Student: The target is a bacterial monooxygenase, with this sequence: MSLHVVAELRAASGQEDRLRTTLEALIEPSLAEEGAISYQPFVDPNDPRHWVMVEEWTDNDALEAHFRTPHFQHAAKVLEDVLAEPLVVRRLTPA

The binder is a nanobody, which starts as: EVQLVESGGGLVQAGGSLRLSCVASGITLDSYNMAWYRQPPGNERDWVATIFEGFTFHADSVKGRFTVSRDNAKNTLYLQMNSLEPEDTATYYCWDFDREIWGQGTLVTVSS

Computed backbone of the complex, before any changes:
Amino acid sequence: MSLHVVAELRAASGQEDRLRTTLEALIEPSLAEEGAISYQPFVDPNDPRHWVMVEEWTDNDALEAHFRTPHFQHAAKVLEDVLAEPLVVRRLTPA
Amino acid sequence: EVQLVESGGGLVQAGGSLRLSCVASGITLDSYNMAWYRQPPGNERDWVATIFEGFTFHADSVKGRFTVSRDNAKNTLYLQMNSLEPEDTATYYCWDFDREIWGQGTLVTVSS
């Protein structure tokens, strides 16, 4: 059974471009990972600082491997300086 | 049942240090999303710090003074608080984003 993931991110004021470029840089490398099914950024039309990543992975092991990749680790290091609110990652299964 | 229990709070003078602990029972703390929040007297609960898979995120008001960490062998989340200020006075709570559970809180009072 696949694992669906929603991650919410909110950039600090003035960091919107850094958040965008960081998330965009993750797309291609993440989709190349074993077990990646989909990996899409969305931006809130009412708040350009608020981004939502919608992802699907074959299982939780694939998601955990994603967190250990060099591309994710680089992005997370940048995000330590970019986010105004806590990084929230939710793991979901279809109803 | 699943519980998070905070400890380590107390009365400390400005400039001092405390280390808070959050111990999980009924679950294993893992490498997902855990956080510290605080609620100053008469105010809303504010985010302090988050740990995710060894990455740490800190609110601007505590950067450089507070450090969140985790010891998976002890099933414990920590908050090291240095250079404490009276404005840090609050009840501190740990939070598990995945399970959406709060601890019961530990009071920190910083006197001038």

Where does it sit?

Tutor: It covers the target's helical residues from Asn60 to Glu80, the following loop, and the strand from Leu87 to Arg91. Numbering is sequential along each chain, not an antibody scheme. Every structure and outcome here is a computed prediction rather than a laboratory measurement.

Student: Could mutating glutamate 53 to methionine and phenylalanine 55 to tyrosine, both in CDR2, give the binder a tighter hold?

Tutor: Yes, a tighter predicted hold. Met53 keeps contact with target Phe67 and adds Glu64, perhaps relieving repulsion between acids. Tyr55 retains packing against target Phe72, Gln73 and Ala76 and adds a hydrogen bond to Phe67's backbone. Either mutation may be responsible. This variant becomes the reference, our best design so far.

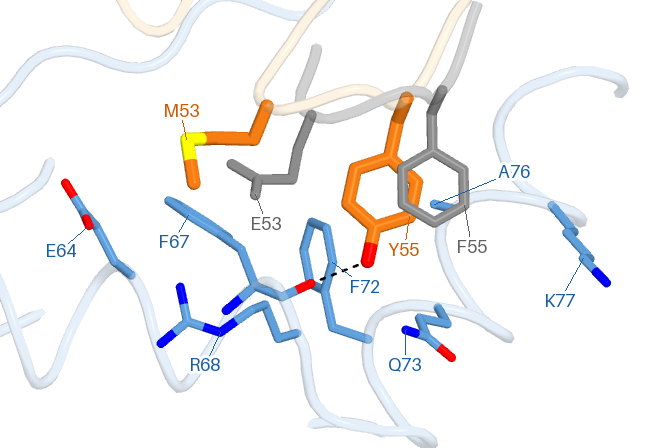
Glutamate 53 to methionine and phenylalanine 55 to tyrosine near target Glu64, Phe67 and Phe72, with old side chains gray, new ones orange and target residues blue. Dashes in these pictures mark polar contacts in a single prediction; some don't hold up in repeat predictions, and the text doesn't count them.

Student: How would you classify the effect on binding of tyrosine 32 to phenylalanine with asparagine 33 to tyrosine, in CDR1?

Tutor: Greatly decreased, the prediction says. Tyr32 hydrogen-bonds to target Asn60, Glu64 and Arg91, and Asn33 to the target backbone at Leu87 and Val89. Losing those bonds or crowding the strand might hurt, but the variant has no reliable pose to inspect.

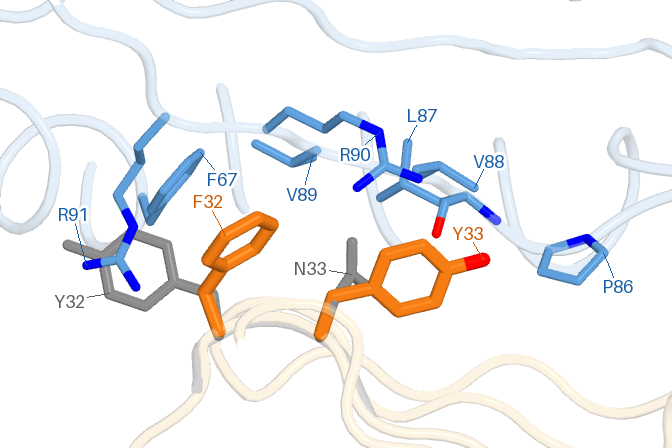
Tyrosine 32 to phenylalanine and asparagine 33 to tyrosine, overlaid on the reference pose beside target Leu87 through Arg91.

Student: Does methionine 53 to phenylalanine enhance affinity over the reference?

Tutor: Yes, predicted affinity is enhanced. The ring keeps contact with target Glu64 and Phe67 and reaches Arg68, probably covering this patch more fully. It carries forward.

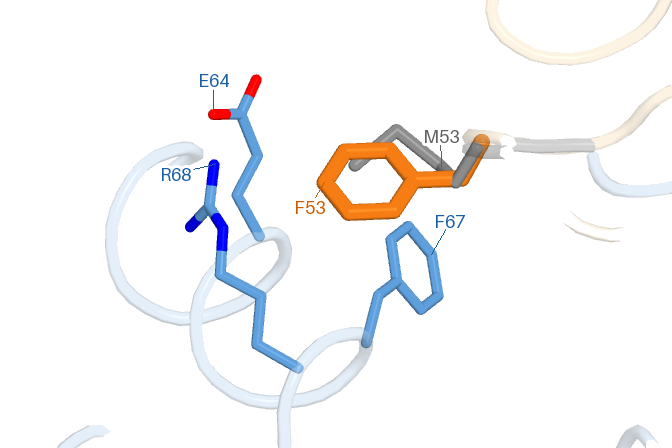
Methionine 53 to phenylalanine beside target Glu64, Phe67 and Arg68.

Student: Does histidine 58 to arginine, in CDR2, leave affinity intact?

Tutor: Yes, modelled affinity is intact. Histidine only grazes target Glu80 and arginine finds no lasting partner, so little changes. The reference stays.

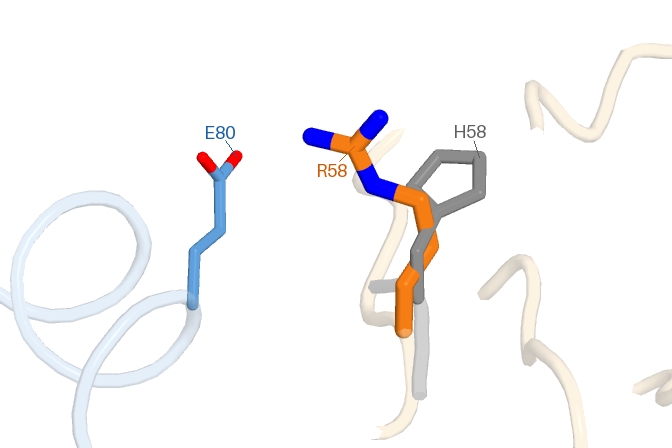
Histidine 58 to arginine near target Glu80.

Student: Could phenylalanine 53 to arginine tighten the hold?

Tutor: No, the predicted hold is far looser. Arginine forms a salt bridge with target Glu64 and still touches Phe67, but loses Arg68, while binder Phe52 loses target Phe72. The charge pair apparently cannot make up for the altered packing.

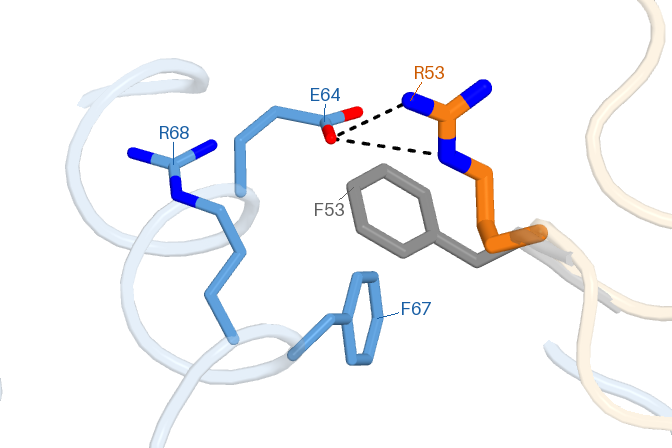
Phenylalanine 53 to arginine beside target Glu64, Phe67 and Arg68.

Student: Is binding increased, decreased or unchanged by asparagine 33 to glutamate with histidine 58 to arginine?

Tutor: Increased, by prediction, and both enter the reference. Position 33 trades its hydrogen bonds to the target backbone for packing against Leu87, and Arg58 now forms a salt bridge with target Glu80. Since Arg58 alone is neutral, the gain seems to need Glu33, by itself or in combination.

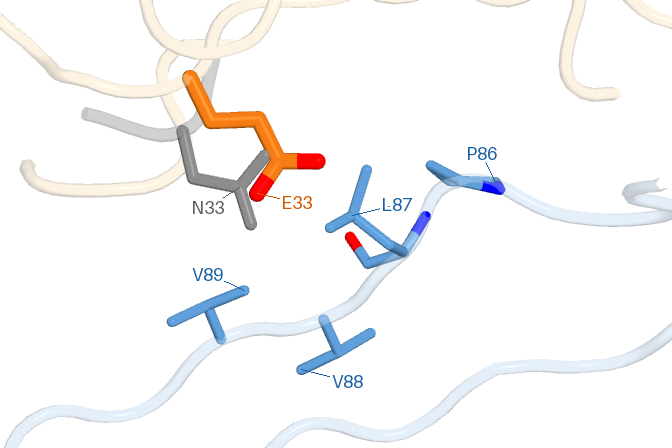
Asparagine 33 to glutamate beside target Pro86 through Val89.

Student: Does the variant with phenylalanine 53 to proline and phenylalanine 57 to glycine, in CDR2, show enhanced affinity?

Tutor: No, computed affinity is comparable, and the reference stays. Pro53 only brushes target Glu64 and Phe67, and Gly57 gives up packing against target Ala76, Leu79, Leu83 and Leu87. New hydrogen bonds, from binder Glu33 to target Val89 and binder Gly54 to target Gln73, may compensate.

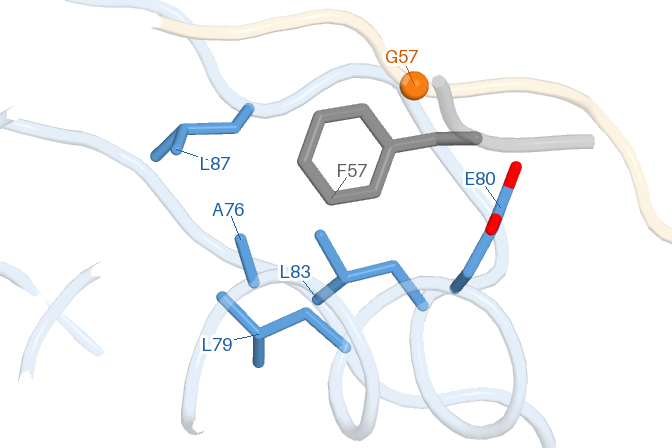
Phenylalanine 57 to glycine near target Leu79, Leu83 and Leu87.

Student: Does affinity survive phenylalanine 53 to valine with phenylalanine 57 to glutamine?

Tutor: No, predicted affinity drops sharply. Val53 keeps only target Phe67, and Gln57 leaves the leucine patch to hydrogen-bond with the target backbone at Glu85 and Leu87. The pose shifts and binder Tyr32 loses its bonds to target Asn60 and Glu64. Neither mutation can be blamed separately.

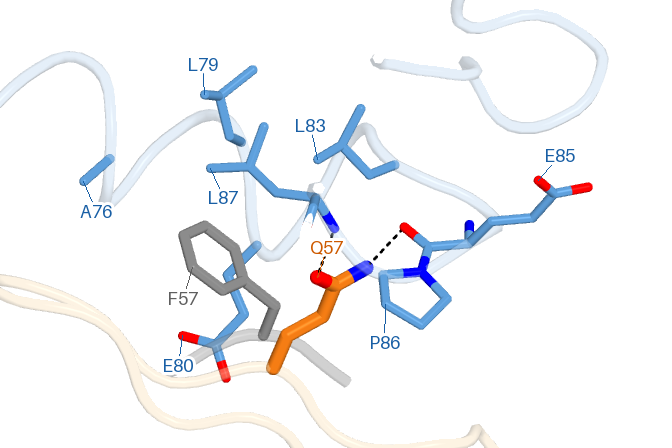
Phenylalanine 57 to glutamine near target Leu83, Glu85 and Leu87.

Student: Could serine 31 to asparagine, in CDR1, give a tighter hold?

Tutor: Yes, the modelled hold is tighter, and Asn31 joins the reference. Neither residue steadily touches the target. Binder Trp47 gains target Leu83 and binder Tyr32 loses target Phe67, but the contacts do not really explain the gain.

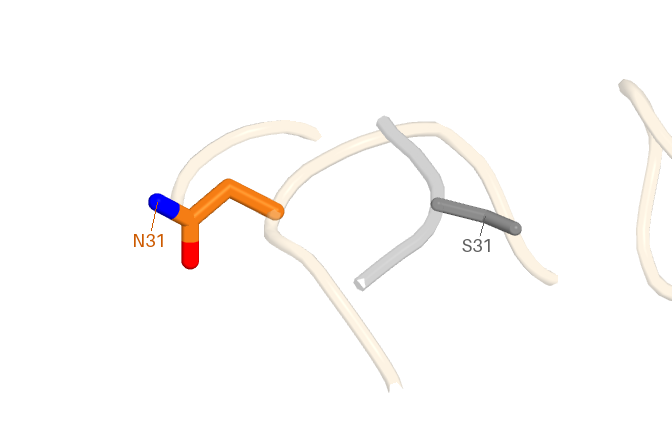
Serine 31 to asparagine, with the old binder overlaid on the new pose and no target residue close enough to draw.

Student: How would you classify phenylalanine 52 to methionine in CDR2 with phenylalanine 97 to isoleucine in CDR3?

Tutor: Predicted binding is greatly decreased. Phe52 rests against target Phe67, Leu87 and Val89; methionine swaps Leu87 for Phe72. Position 97 moves from target Pro86 to Val88 and gains a backbone hydrogen bond to Arg90. Losing either ring could matter.

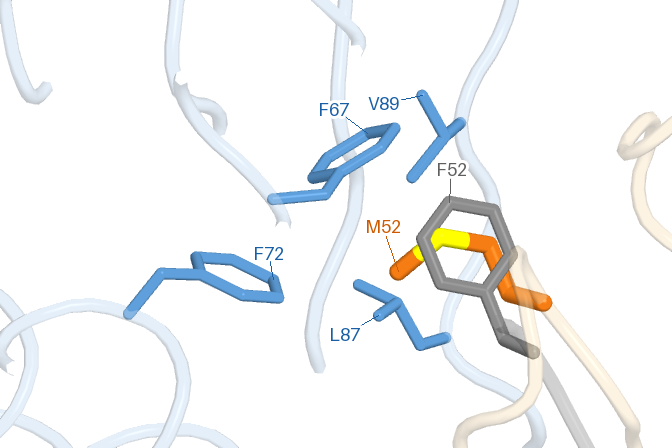
Phenylalanine 52 to methionine among target Phe67, Phe72, Leu87 and Val89.

Student: Is affinity enhanced by leucine 29 to isoleucine in CDR1 with threonine 56 to asparagine in CDR2?

Tutor: No, computed affinity is much diminished. Thr56 hydrogen-bonds to target Glu80, which asparagine scarcely reaches, and binder Arg58 loses a salt bridge to target Asp81. That weakened polar network may be the cause, though position 29, with no steady target contact either way, could act indirectly.

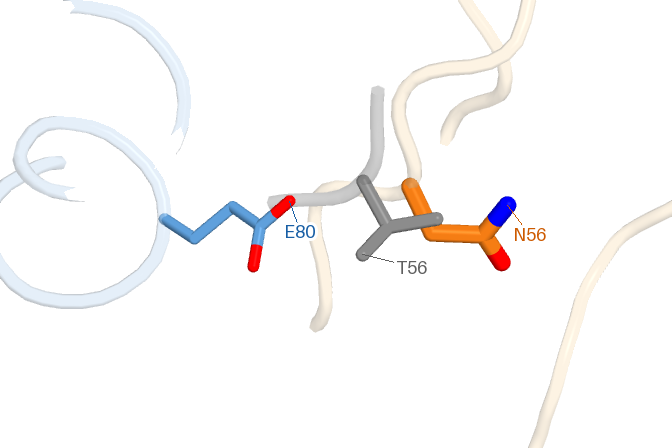
Threonine 56 to asparagine beside target Glu80.

Student: Does tyrosine 55 to arginine leave affinity intact?

Tutor: No, expected affinity drops steeply, and no trustworthy pose emerges. A flexible, charged chain presumably cannot replace a ring that lies against target Phe72, Gln73 and Ala76 while bonding to Phe67's backbone.

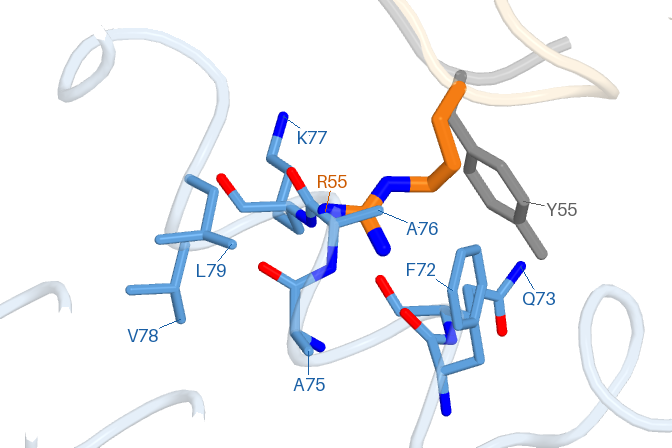
Tyrosine 55 to arginine, overlaid on the reference pose near target Phe72, Gln73 and Ala76.

Student: Could phenylalanine 52 to methionine with glutamate 100 to arginine, the latter in CDR3, tighten the hold?

Tutor: No, the predicted hold is much looser. Met52 this time trades target Val89 for Phe72. Glu100 has no stable partner, and arginine merely skims target Arg90. Binder Thr56 and Arg58 also lose their respective links to target Glu80 and Asp81.

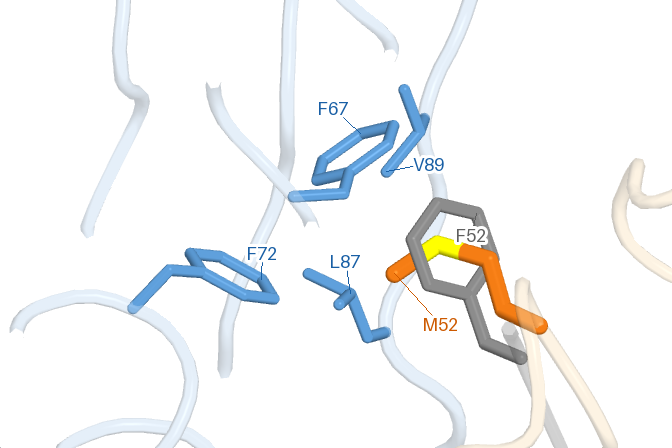
Phenylalanine 52 to methionine near target Phe67, Phe72, Leu87 and Val89.

Student: Does binding increase, decrease or stay unchanged with phenylalanine 52 to tryptophan and phenylalanine 57 to glutamine?

Tutor: It is predicted to decrease greatly. Trp52 exchanges target Val89 for Phe72. Gln57 bonds to the target backbone at Glu85 and Leu87 but keeps only Leu83 of its packing partners. Extra bulk at 52, polarity at 57, or both may suit this nonpolar surface poorly.

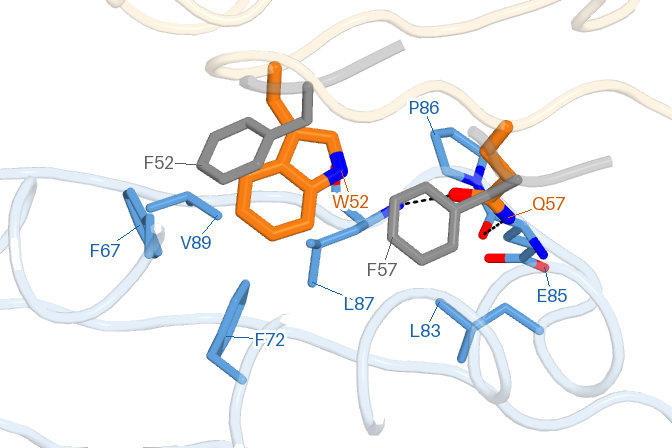
Phenylalanine 52 to tryptophan and phenylalanine 57 to glutamine near target Phe67, Leu83 and Leu87.

Student: Does glutamate 100 to arginine alone enhance affinity?

Tutor: No, modelled affinity is comparable, so the reference stays. There is no steady contact to lose, and approaching the like charge of target Arg90 apparently costs little.

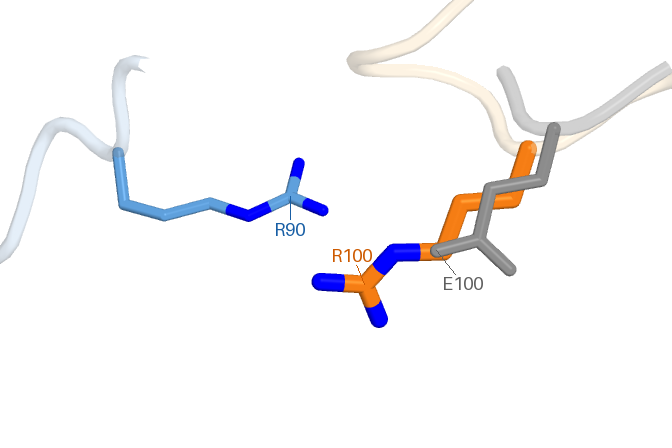
Glutamate 100 to arginine near target Arg90.

Student: Does phenylalanine 52 to methionine alone leave affinity intact?

Tutor: No, predicted affinity falls sharply. Methionine trades target Leu87 for Phe72, binder Tyr32 loses its hydrogen bond to target Glu64, and binder Trp47 loses target Leu83 and Ala84. The rigid ring probably helps seat the wider interface, and its loss could account for both double mutants containing Met52.

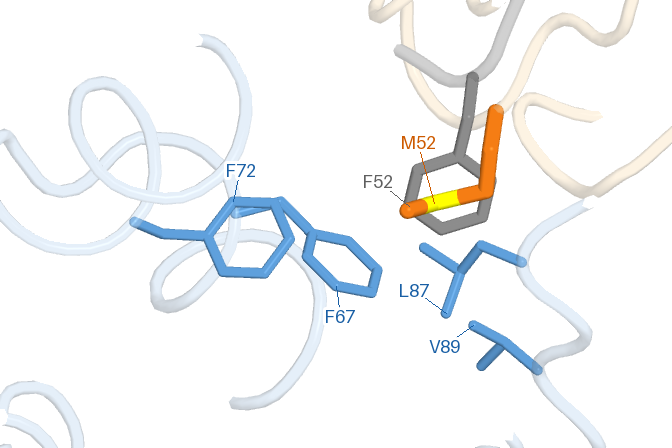
Phenylalanine 52 to methionine beside target Phe67, Phe72, Leu87 and Val89.

Student: Which design is best overall?

Tutor: The reference carrying Asn31, Glu33, Phe53, Tyr55 and Arg58. It is predicted to bind far better than the start, with a confidently modelled interface. Its sequence is: EVQLVESGGGLVQAGGSLRLSCVASGITLDNYEMAWYRQPPGNERDWVATIFFGYTFRADSVKGRFTVSRDNAKNTLYLQMNSLEPEDTATYYCWDFDREIWGQGTLVTVSS

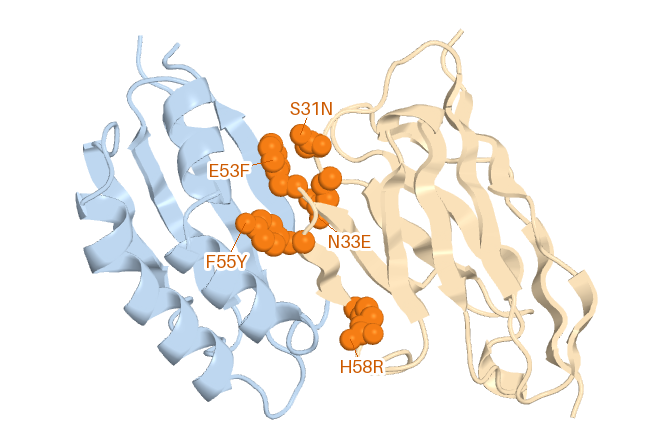
The final complex, with the target pale blue, the binder pale orange and side chains that differ from the start as orange spheres.

Student: What does this target want from a binder?

Tutor: The predictions favor an aromatic CDR2 against the target's nonpolar surface, most clearly phenylalanine at 52 and tyrosine at 55. Phenylalanines also suit 53 and 57, although a proline and glycine pair is tolerated there. Binder Trp47 and Phe97 cover the target loop around Pro86.

Around that core, they favor polar partners: binder Tyr32 for target Glu64 and Arg91, binder Asp98 for that same arginine, and binder Thr56 and Arg58 for the target's acidic Glu80 and Asp81 patch. Asn31, and Glu33 alongside Arg58, help for less clear reasons.

They disfavor methionine at 52 and arginine at 53 or 55. Glutamine at 57, asparagine at 56, and Phe32 with Tyr33 also look risky, though each appears only in double mutants.